A protein surface that mixes acidic side chains with small hydroxyl groups and exposed hydrophobic residues is awkward to grip. A binder has to cover the greasy parts while replacing the hydrogen bonds that the polar groups would otherwise make with water. The target here, a nucleotidyltransferase substrate binding protein of the HI0074 family from Bacillales, presented such a site, mostly on helices, to an antibody Fv. All the structures and changes in binding described here were computed, and none was measured.

Target sequence: MEALTIKQQHFLRQYKDWLDQVVEALALVVQFYRDGHEEQGDGLLSETIAGFERFGEENMTMRIIFGQEEERAQEWEQFQQHIYIGQDIPSLTDPIEKIAYITKETLPAFQRWRTIVEATLSET

Starting design: VH: QITLKESGPTLVKPTQTLTLTCTVSGFSLTDANIHWIRQPPGKALEWLGVILGGGIIKYNAAFMSRLTITKDNSKNQVVLTMNNMDPVDTATYYCARARVGELSFDYWGQGTLVTVSS VL: DIQMTQSPSSLSASVGDRVTITCKASQDISNKLAWYQQKPGKAPKLLIYDASSRYTGVPDRFSGSGYGTDFTFTISSLQPEDIATYFCQQTKSDPLTFGQGTKLEIK

Structure prediction before any mutation:
């Protein structure tokens, strides 16, 4: 694995810090749904998902860090699938279904990806 | 201009499989939810199912054993397959768009009448 | 499943009249109700969503109200082009369900 530049390491630290905020935001989305604030939950979720737009396949730094090695690229692709499908959550009819999907699928996938990002930071 | 159009056979024999294609224009299938709805002659509309922009699929439980919904985002097509057709399935079939987060249908296809008879 | 019952099933009125159609849900759907207009041989058009919000481009003469189980759709001053079938749809829970429709004619 090639060593990351100082700029790439800085980018990855900022990305990790943002992922920490995203995991907290997902917990707040679930709390909004539980409290009957469906519109606020949908809004926060949509904003959180939209924030990943700048970290997609078109981002050169993301491709250099995660797209070079086959195993890492597969993990990144699986995470991106969860982002893509996550945009469907506001379209689910029942807040109970939204909560179940986030707690069983979305949040665990984001926590797993955060662990992978942290491991990548430790290797640099 | 946002449009949806249903295409497929208008006459189907009992036990055969119906395949209908909804072709969309003026928006991306990744940004909208596509529902299938039918109206038997003289009866209320019946919701069949939906494919969401991100790919989640939901079916009406009354039909789910016979339904398959798929899509091809690059071809702007959503496909409904309904197995084991019966004369009671005679209806006008519609595809309709809902915006993400919405469950009302802001654009509908013109509909296609499917007759199931020997 | 949530059943939607409309009344009346048909209605005849004069140009300029106030027209009222009701829709009743078999259980509480809060404000999760839409109204559609469908002319013969044409696709349905969305008029009202969330019980009272007019969809973009819908004339002011069309309005909706209600919460819970009882909903009302009103045309404040009937126009010749308003001849159509009108139906409600609940958006609260799966399966999404529709009223049987109200056929509106002009005397």

Residues are numbered sequentially along each chain, without an antibody numbering scheme. In the starting model, the backbone of heavy-chain Gly53, Gly54, Gly55 and Ile56, in CDR-H2, hydrogen-bonded to target Asp88, and heavy-chain Lys58 formed a salt bridge with target Glu97. Heavy-chain Asn33 and Gly101 hydrogen-bonded to target Ser91, as light-chain Asp94 did to target Thr93. Each variant was built on the working design, meaning the best so far, and compared with it.

On the first prediction, heavy-chain Gly54→Val + light-chain Thr91→Ser would make binding weaker. Heavy-chain Gly54 had given a backbone hydrogen bond to target Asp88, whereas light-chain Thr91, in CDR-L3, had only grazed target Thr93. The variant could not be placed reliably on the target, so its contacts were unknown. Glycine allows backbone angles that branched valine resists, and the swap may have distorted CDR-H2, but this pair alone could not assign the blame. The starting design remained the working design.

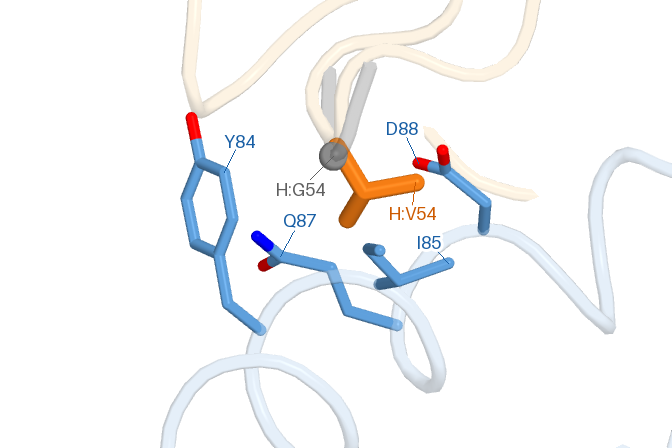
Heavy-chain Gly54→Val laid onto the earlier design's pose, with the old residue in gray, the new side chain in orange and target Tyr84, Ile85, Gln87 and Asp88 in blue. Here and below, any dashes link polar atoms that lie close in one sampled model; only those that persist from model to model count as bonds in the text.

The heavy-chain Val100→Pro + Gly101→Lys variant showed improved predicted binding. In CDR-H3, Val100 had brushed target Gln87 and Ser91, and proline brushed only the serine. Lysine kept the glycine's backbone hydrogen bond to target Ser91 and added packing against target Asp42 and Pro90. Elsewhere, heavy-chain Leu52 lost its packing with target Ser91, heavy-chain Gly53 its hydrogen bond to target Tyr84, and light-chain Asp94 its hydrogen bond to target Thr93. Either a stiffer loop or the lysine's added reach might have outweighed those losses. Both swaps entered the working design.

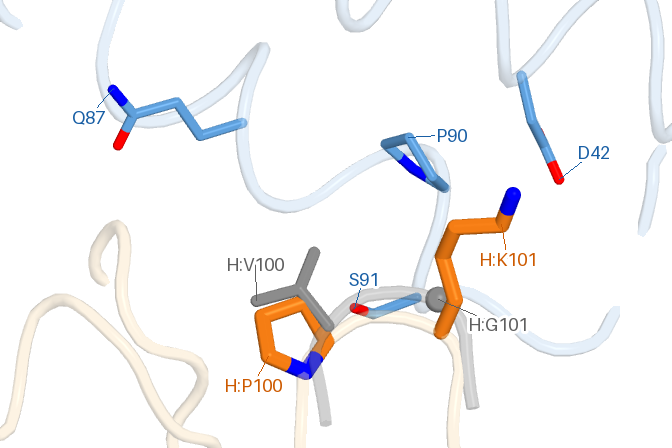
Heavy-chain Val100→Pro + Gly101→Lys, with target Asp42, Gln87, Pro90 and Ser91.

With heavy-chain Ile56→His, the binder's modelled hold became much looser. Isoleucine had nestled against target Ile85, Asp88 and Tyr101 while its backbone bonded to the aspartate. No dependable complex emerged with histidine. Its flat, polar ring was probably a poor substitute for a branched hydrocarbon against this partly hydrophobic patch, and the swap was dropped.

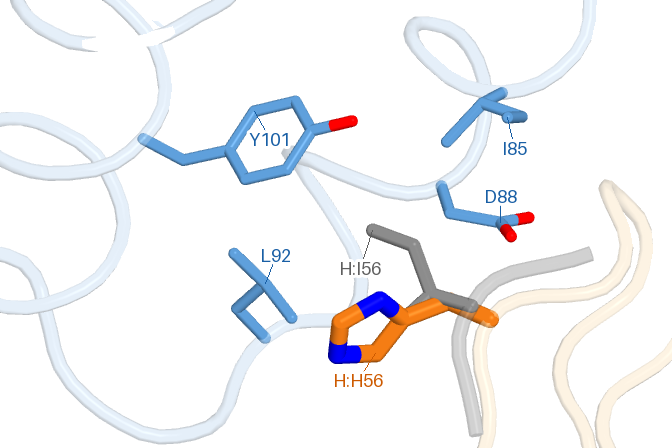
Heavy-chain Ile56→His, with target Ile85, Asp88, Leu92 and Tyr101.

I'd call heavy-chain Leu52→Asn + Ile56→Tyr a loser for predicted binding, by a wide margin. Both original CDR-H2 side chains had rested against target Asp88, with the isoleucine also covering target Ile85 and Tyr101. The variant's position on the target was uncertain. Asparagine is shorter and more polar than leucine, and tyrosine much larger than isoleucine, so either could have spoiled a close fit. Neither was kept.

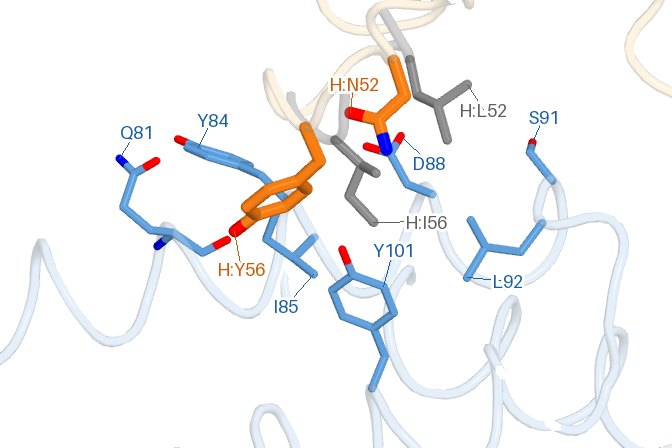
Heavy-chain Leu52→Asn + Ile56→Tyr laid onto the earlier design's pose, with target residues including Ile85, Asp88, Ser91 and Tyr101.

The heavy-chain Pro100→His variant was about the same as the working design in computed binding. Proline had made only glancing contact with target Ser91, and histidine made no lasting contact with the target. That such different residues fared alike suggested that this position contributed little directly, and that proline's rigidity was not essential. Proline stayed.

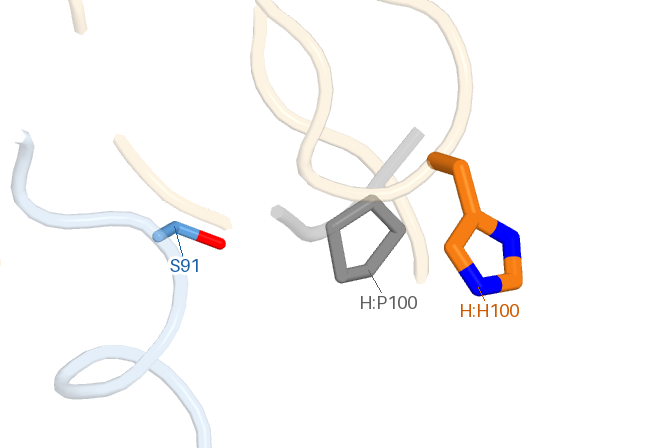
Heavy-chain Pro100→His, with target Ser91.

With heavy-chain Asn33→Leu in place, the binder was expected to bind far worse. This CDR-H1 asparagine, hydrogen-bonded to target Ser91 at the start, touched it only lightly in the working design. The leucine variant gave no trustworthy pose and was set aside. Losing so light a contact hardly explained so large a drop, though a compact, neutral amide may have been needed to sit beside the serine or to support neighbouring loops.

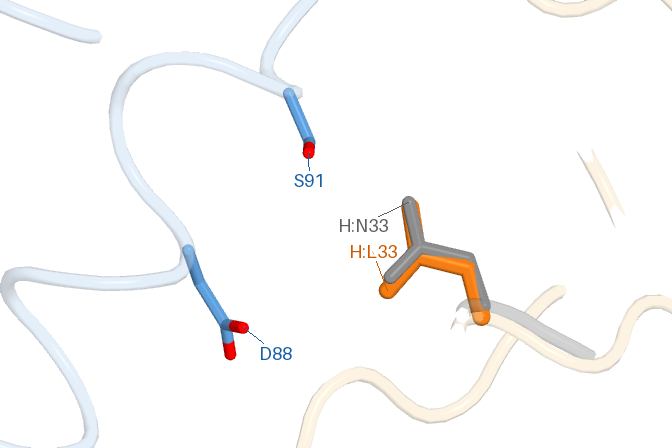
Heavy-chain Asn33→Leu laid onto the earlier design's pose, with target Asp88 and Ser91.

Heavy-chain Leu52→Asn + Pro100→Ser would, on this prediction, make binding much weaker. The leucine had lain against target Asp88 and the proline had skimmed target Ser91, but the new contacts could not be established. Since heavy-chain position 100 had tolerated histidine, and both variants carrying Leu52→Asn had fared badly, lost leucine packing was the likelier cause. That swap was not tested alone, however. The working design was unchanged.

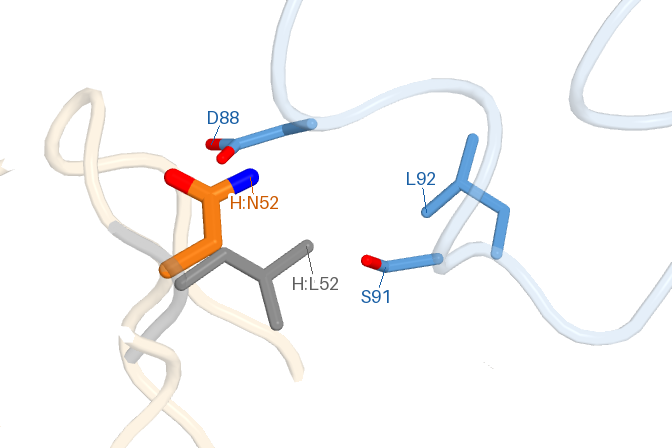
Heavy-chain Leu52→Asn laid onto the earlier design's pose, with target Asp88, Ser91 and Leu92.

The heavy-chain Asn33→Asp + Lys101→Gly variant showed sharply reduced binding in the model. The asparagine had lightly touched target Ser91, while the lysine had bonded to that serine through its backbone and leaned on target Asp42 and Pro90. No convincing bound arrangement remained. Together the swaps added a negative charge and removed a positive one near an acidic surface, so repulsion was a reasonable guess, although their separate effects could not be read from this variant. The pair was discarded.

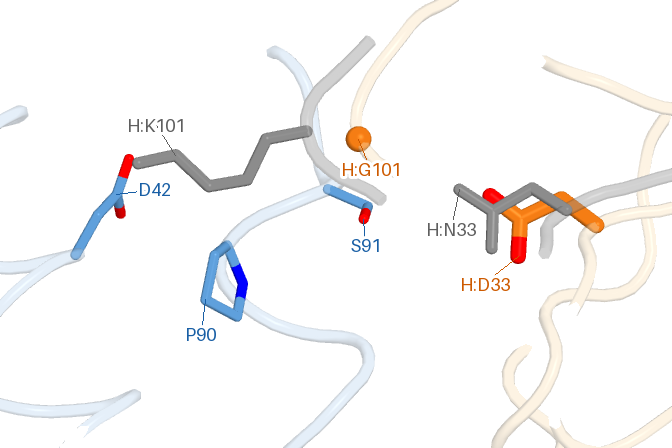
Heavy-chain Asn33→Asp + Lys101→Gly, with target Asp42, Pro90 and Ser91.

Heavy-chain Leu103→Phe left the predicted hold neither appreciably tighter nor looser. This CDR-H3 leucine had packed against target Thr93, and phenylalanine reached both that residue and target Ser91. An added contact need not add affinity, and these small polar residues probably offered an aromatic ring little hydrophobic surface to bury. Leucine was retained.

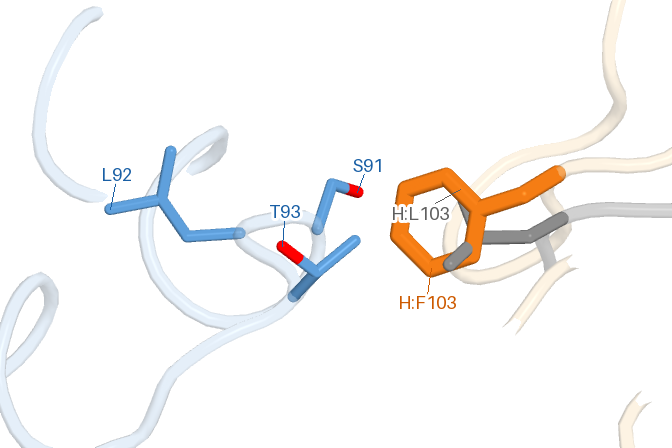
Heavy-chain Leu103→Phe, with target Ser91, Leu92 and Thr93.

I'd call heavy-chain Asp31→Lys a winner for predicted binding. The aspartate, in CDR-H1, had no settled partner on the target, whereas lysine formed a salt bridge with target Glu53. A short, negative side chain had become a long, positive one within reach of a carboxylate, which plausibly accounted for the gain. The swap joined the working design.

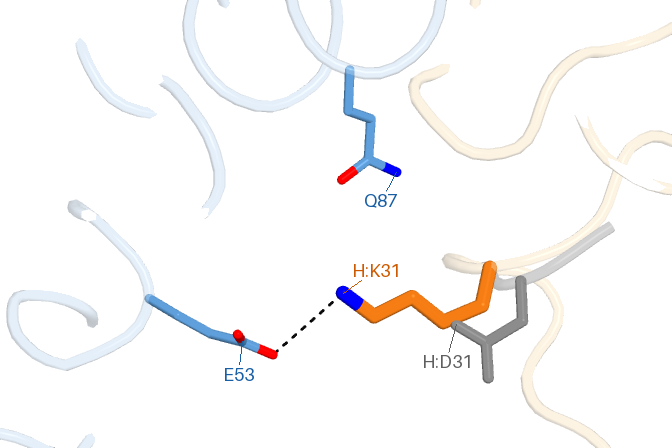
Heavy-chain Asp31→Lys, with target Glu53 and Gln87.

The heavy-chain Lys101→Leu variant was computed to be a far weaker binder than the working design. By this stage the lysine only skirted target Asp42, Pro90 and Ser91, so lost contacts alone were a poor explanation. The leucine variant could not be positioned with confidence. Lysine can bend away and leave its charge in water, whereas leucine's branched, nonpolar bulk may have crowded the loop's approach. The swap was not carried forward.

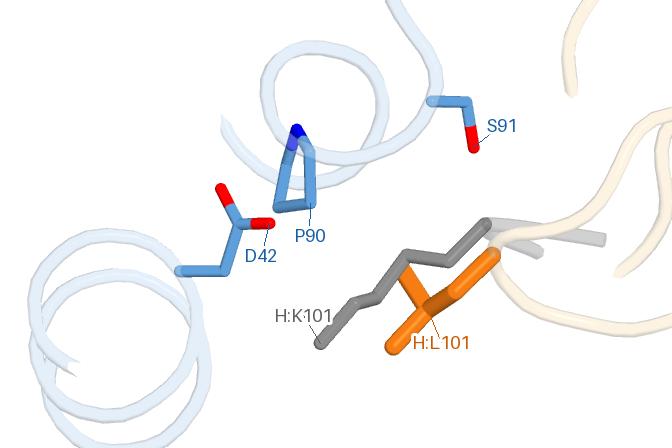
Heavy-chain Lys101→Leu, with target Asp42, Pro90 and Ser91.

With heavy-chain Lys101→Gly alone, the binder plausibly bound better, according to the prediction. The lysine's faint contacts gave way to a backbone hydrogen bond from glycine to target Ser91, and heavy-chain Leu52 regained its packing against that serine. Removing the side chain apparently let the loops settle, and glycine returned to the working design. In hindsight, this pointed to heavy-chain Asn33→Asp as the harmful member of its pair, and to Val100→Pro as the helpful member of its own. Both readings stayed tentative, because heavy-chain Lys31 had been added since.

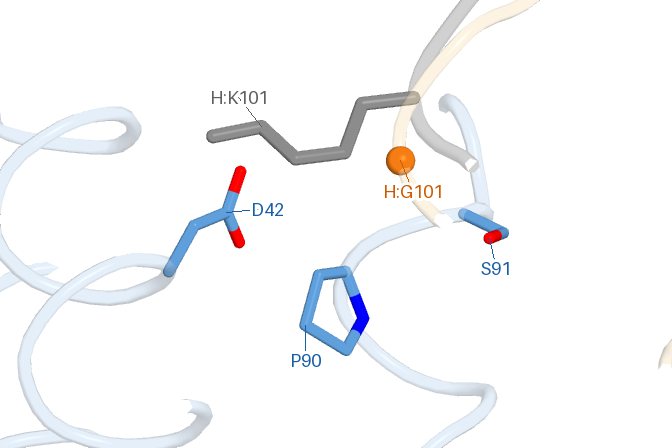
Heavy-chain Lys101→Gly, with target Asp42, Pro90 and Ser91.

Heavy-chain Gly101→Tyr was predicted to make binding much weaker. Glycine had held target Ser91 through its backbone, and the tyrosine variant yielded no reliable complex. Taken with the lysine and leucine results, this suggested a cramped position that could accommodate a slender, flexible side chain but not a branched or aromatic one. Glycine stayed.

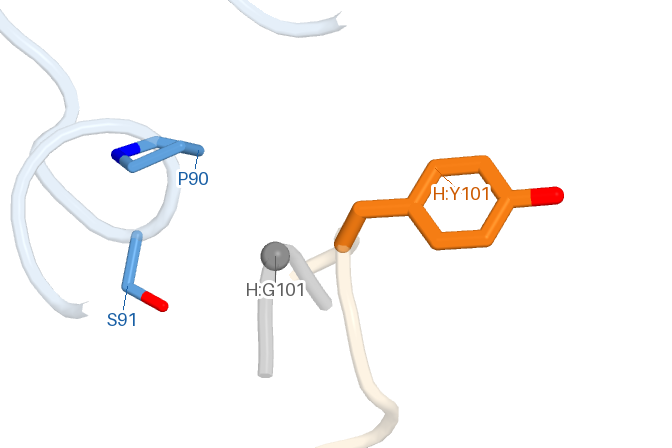
Heavy-chain Gly101→Tyr laid onto the earlier design's pose, with target Pro90 and Ser91.

The light-chain Thr91→Ser variant showed improved computed binding and became the working design. The threonine had by then no persistent target contact, and serine only just reached target Thr93, so the contacts did not explain the gain. Losing a methyl group may have eased packing among the antibody's own loops. The result also made heavy-chain Gly54→Val the likelier culprit in the first variant, although the surrounding sequence differed.

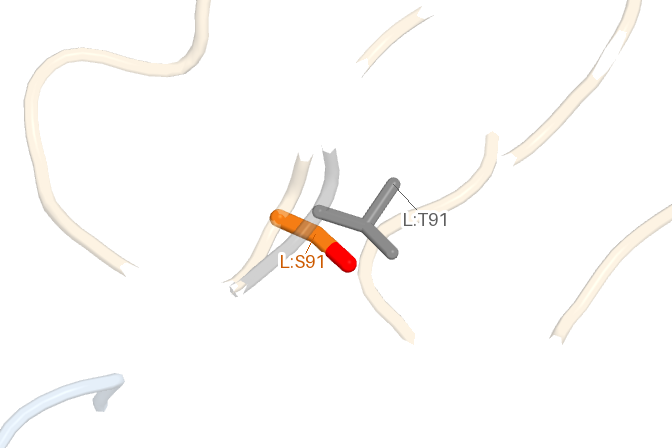
Light-chain Thr91→Ser, with no target residue close enough to be drawn.

That variant was the best overall, with a confidently modelled interface and far better predicted binding than the start. It differed from the starting design by heavy-chain Asp31→Lys + heavy-chain Val100→Pro + light-chain Thr91→Ser.

Final design: VH: QITLKESGPTLVKPTQTLTLTCTVSGFSLTKANIHWIRQPPGKALEWLGVILGGGIIKYNAAFMSRLTITKDNSKNQVVLTMNNMDPVDTATYYCARARPGELSFDYWGQGTLVTVSS VL: DIQMTQSPSSLSASVGDRVTITCKASQDISNKLAWYQQKPGKAPKLLIYDASSRYTGVPDRFSGSGYGTDFTFTISSLQPEDIATYFCQQSKSDPLTFGQGTKLEIK

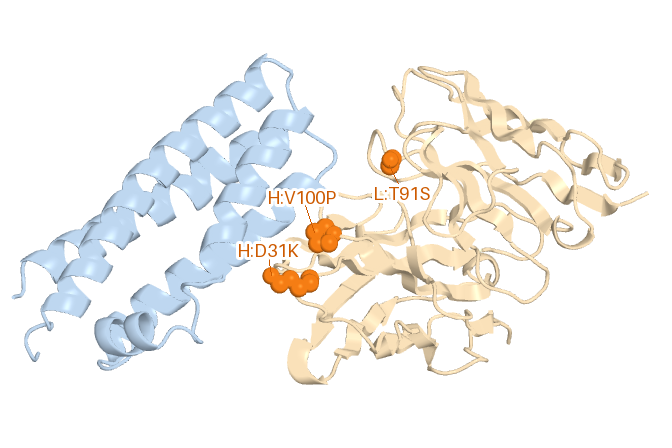
The whole final complex, with the target in pale blue, the binder in pale orange and the side chains that differ from the start as orange spheres.

The predictions favored a binder that met target Asp88 and Ser91 closely, largely through backbone hydrogen bonds. Heavy-chain Gly53, Gly54 and Gly55 bonded to the aspartate, flanked by aliphatic side chains at Leu52 and Ile56, the latter also covering target Ile85 and Tyr101. The target's serine was best served by a neutral amide at heavy-chain position 33 and by glycine at heavy-chain position 101. Around this core, heavy-chain Lys31 and Lys58 paired with target Glu53 and Glu97, and light-chain Asp94 bonded to target Thr93, though of these positions only 31 was varied. Serine was preferred to threonine at light-chain position 91, while heavy-chain positions 100 and 103 allowed some latitude.

The predictions argued against histidine at heavy-chain position 56, leucine at 33, and leucine or tyrosine at 101. With less certainty, since they appeared only in paired swaps, they also disfavored heavy-chain Asp33, Asn52, Val54 and Tyr56. Overall they favored glycine where the loops lay closest to the target, aliphatic packing alongside, and positive charge where it could reach an outlying glutamate.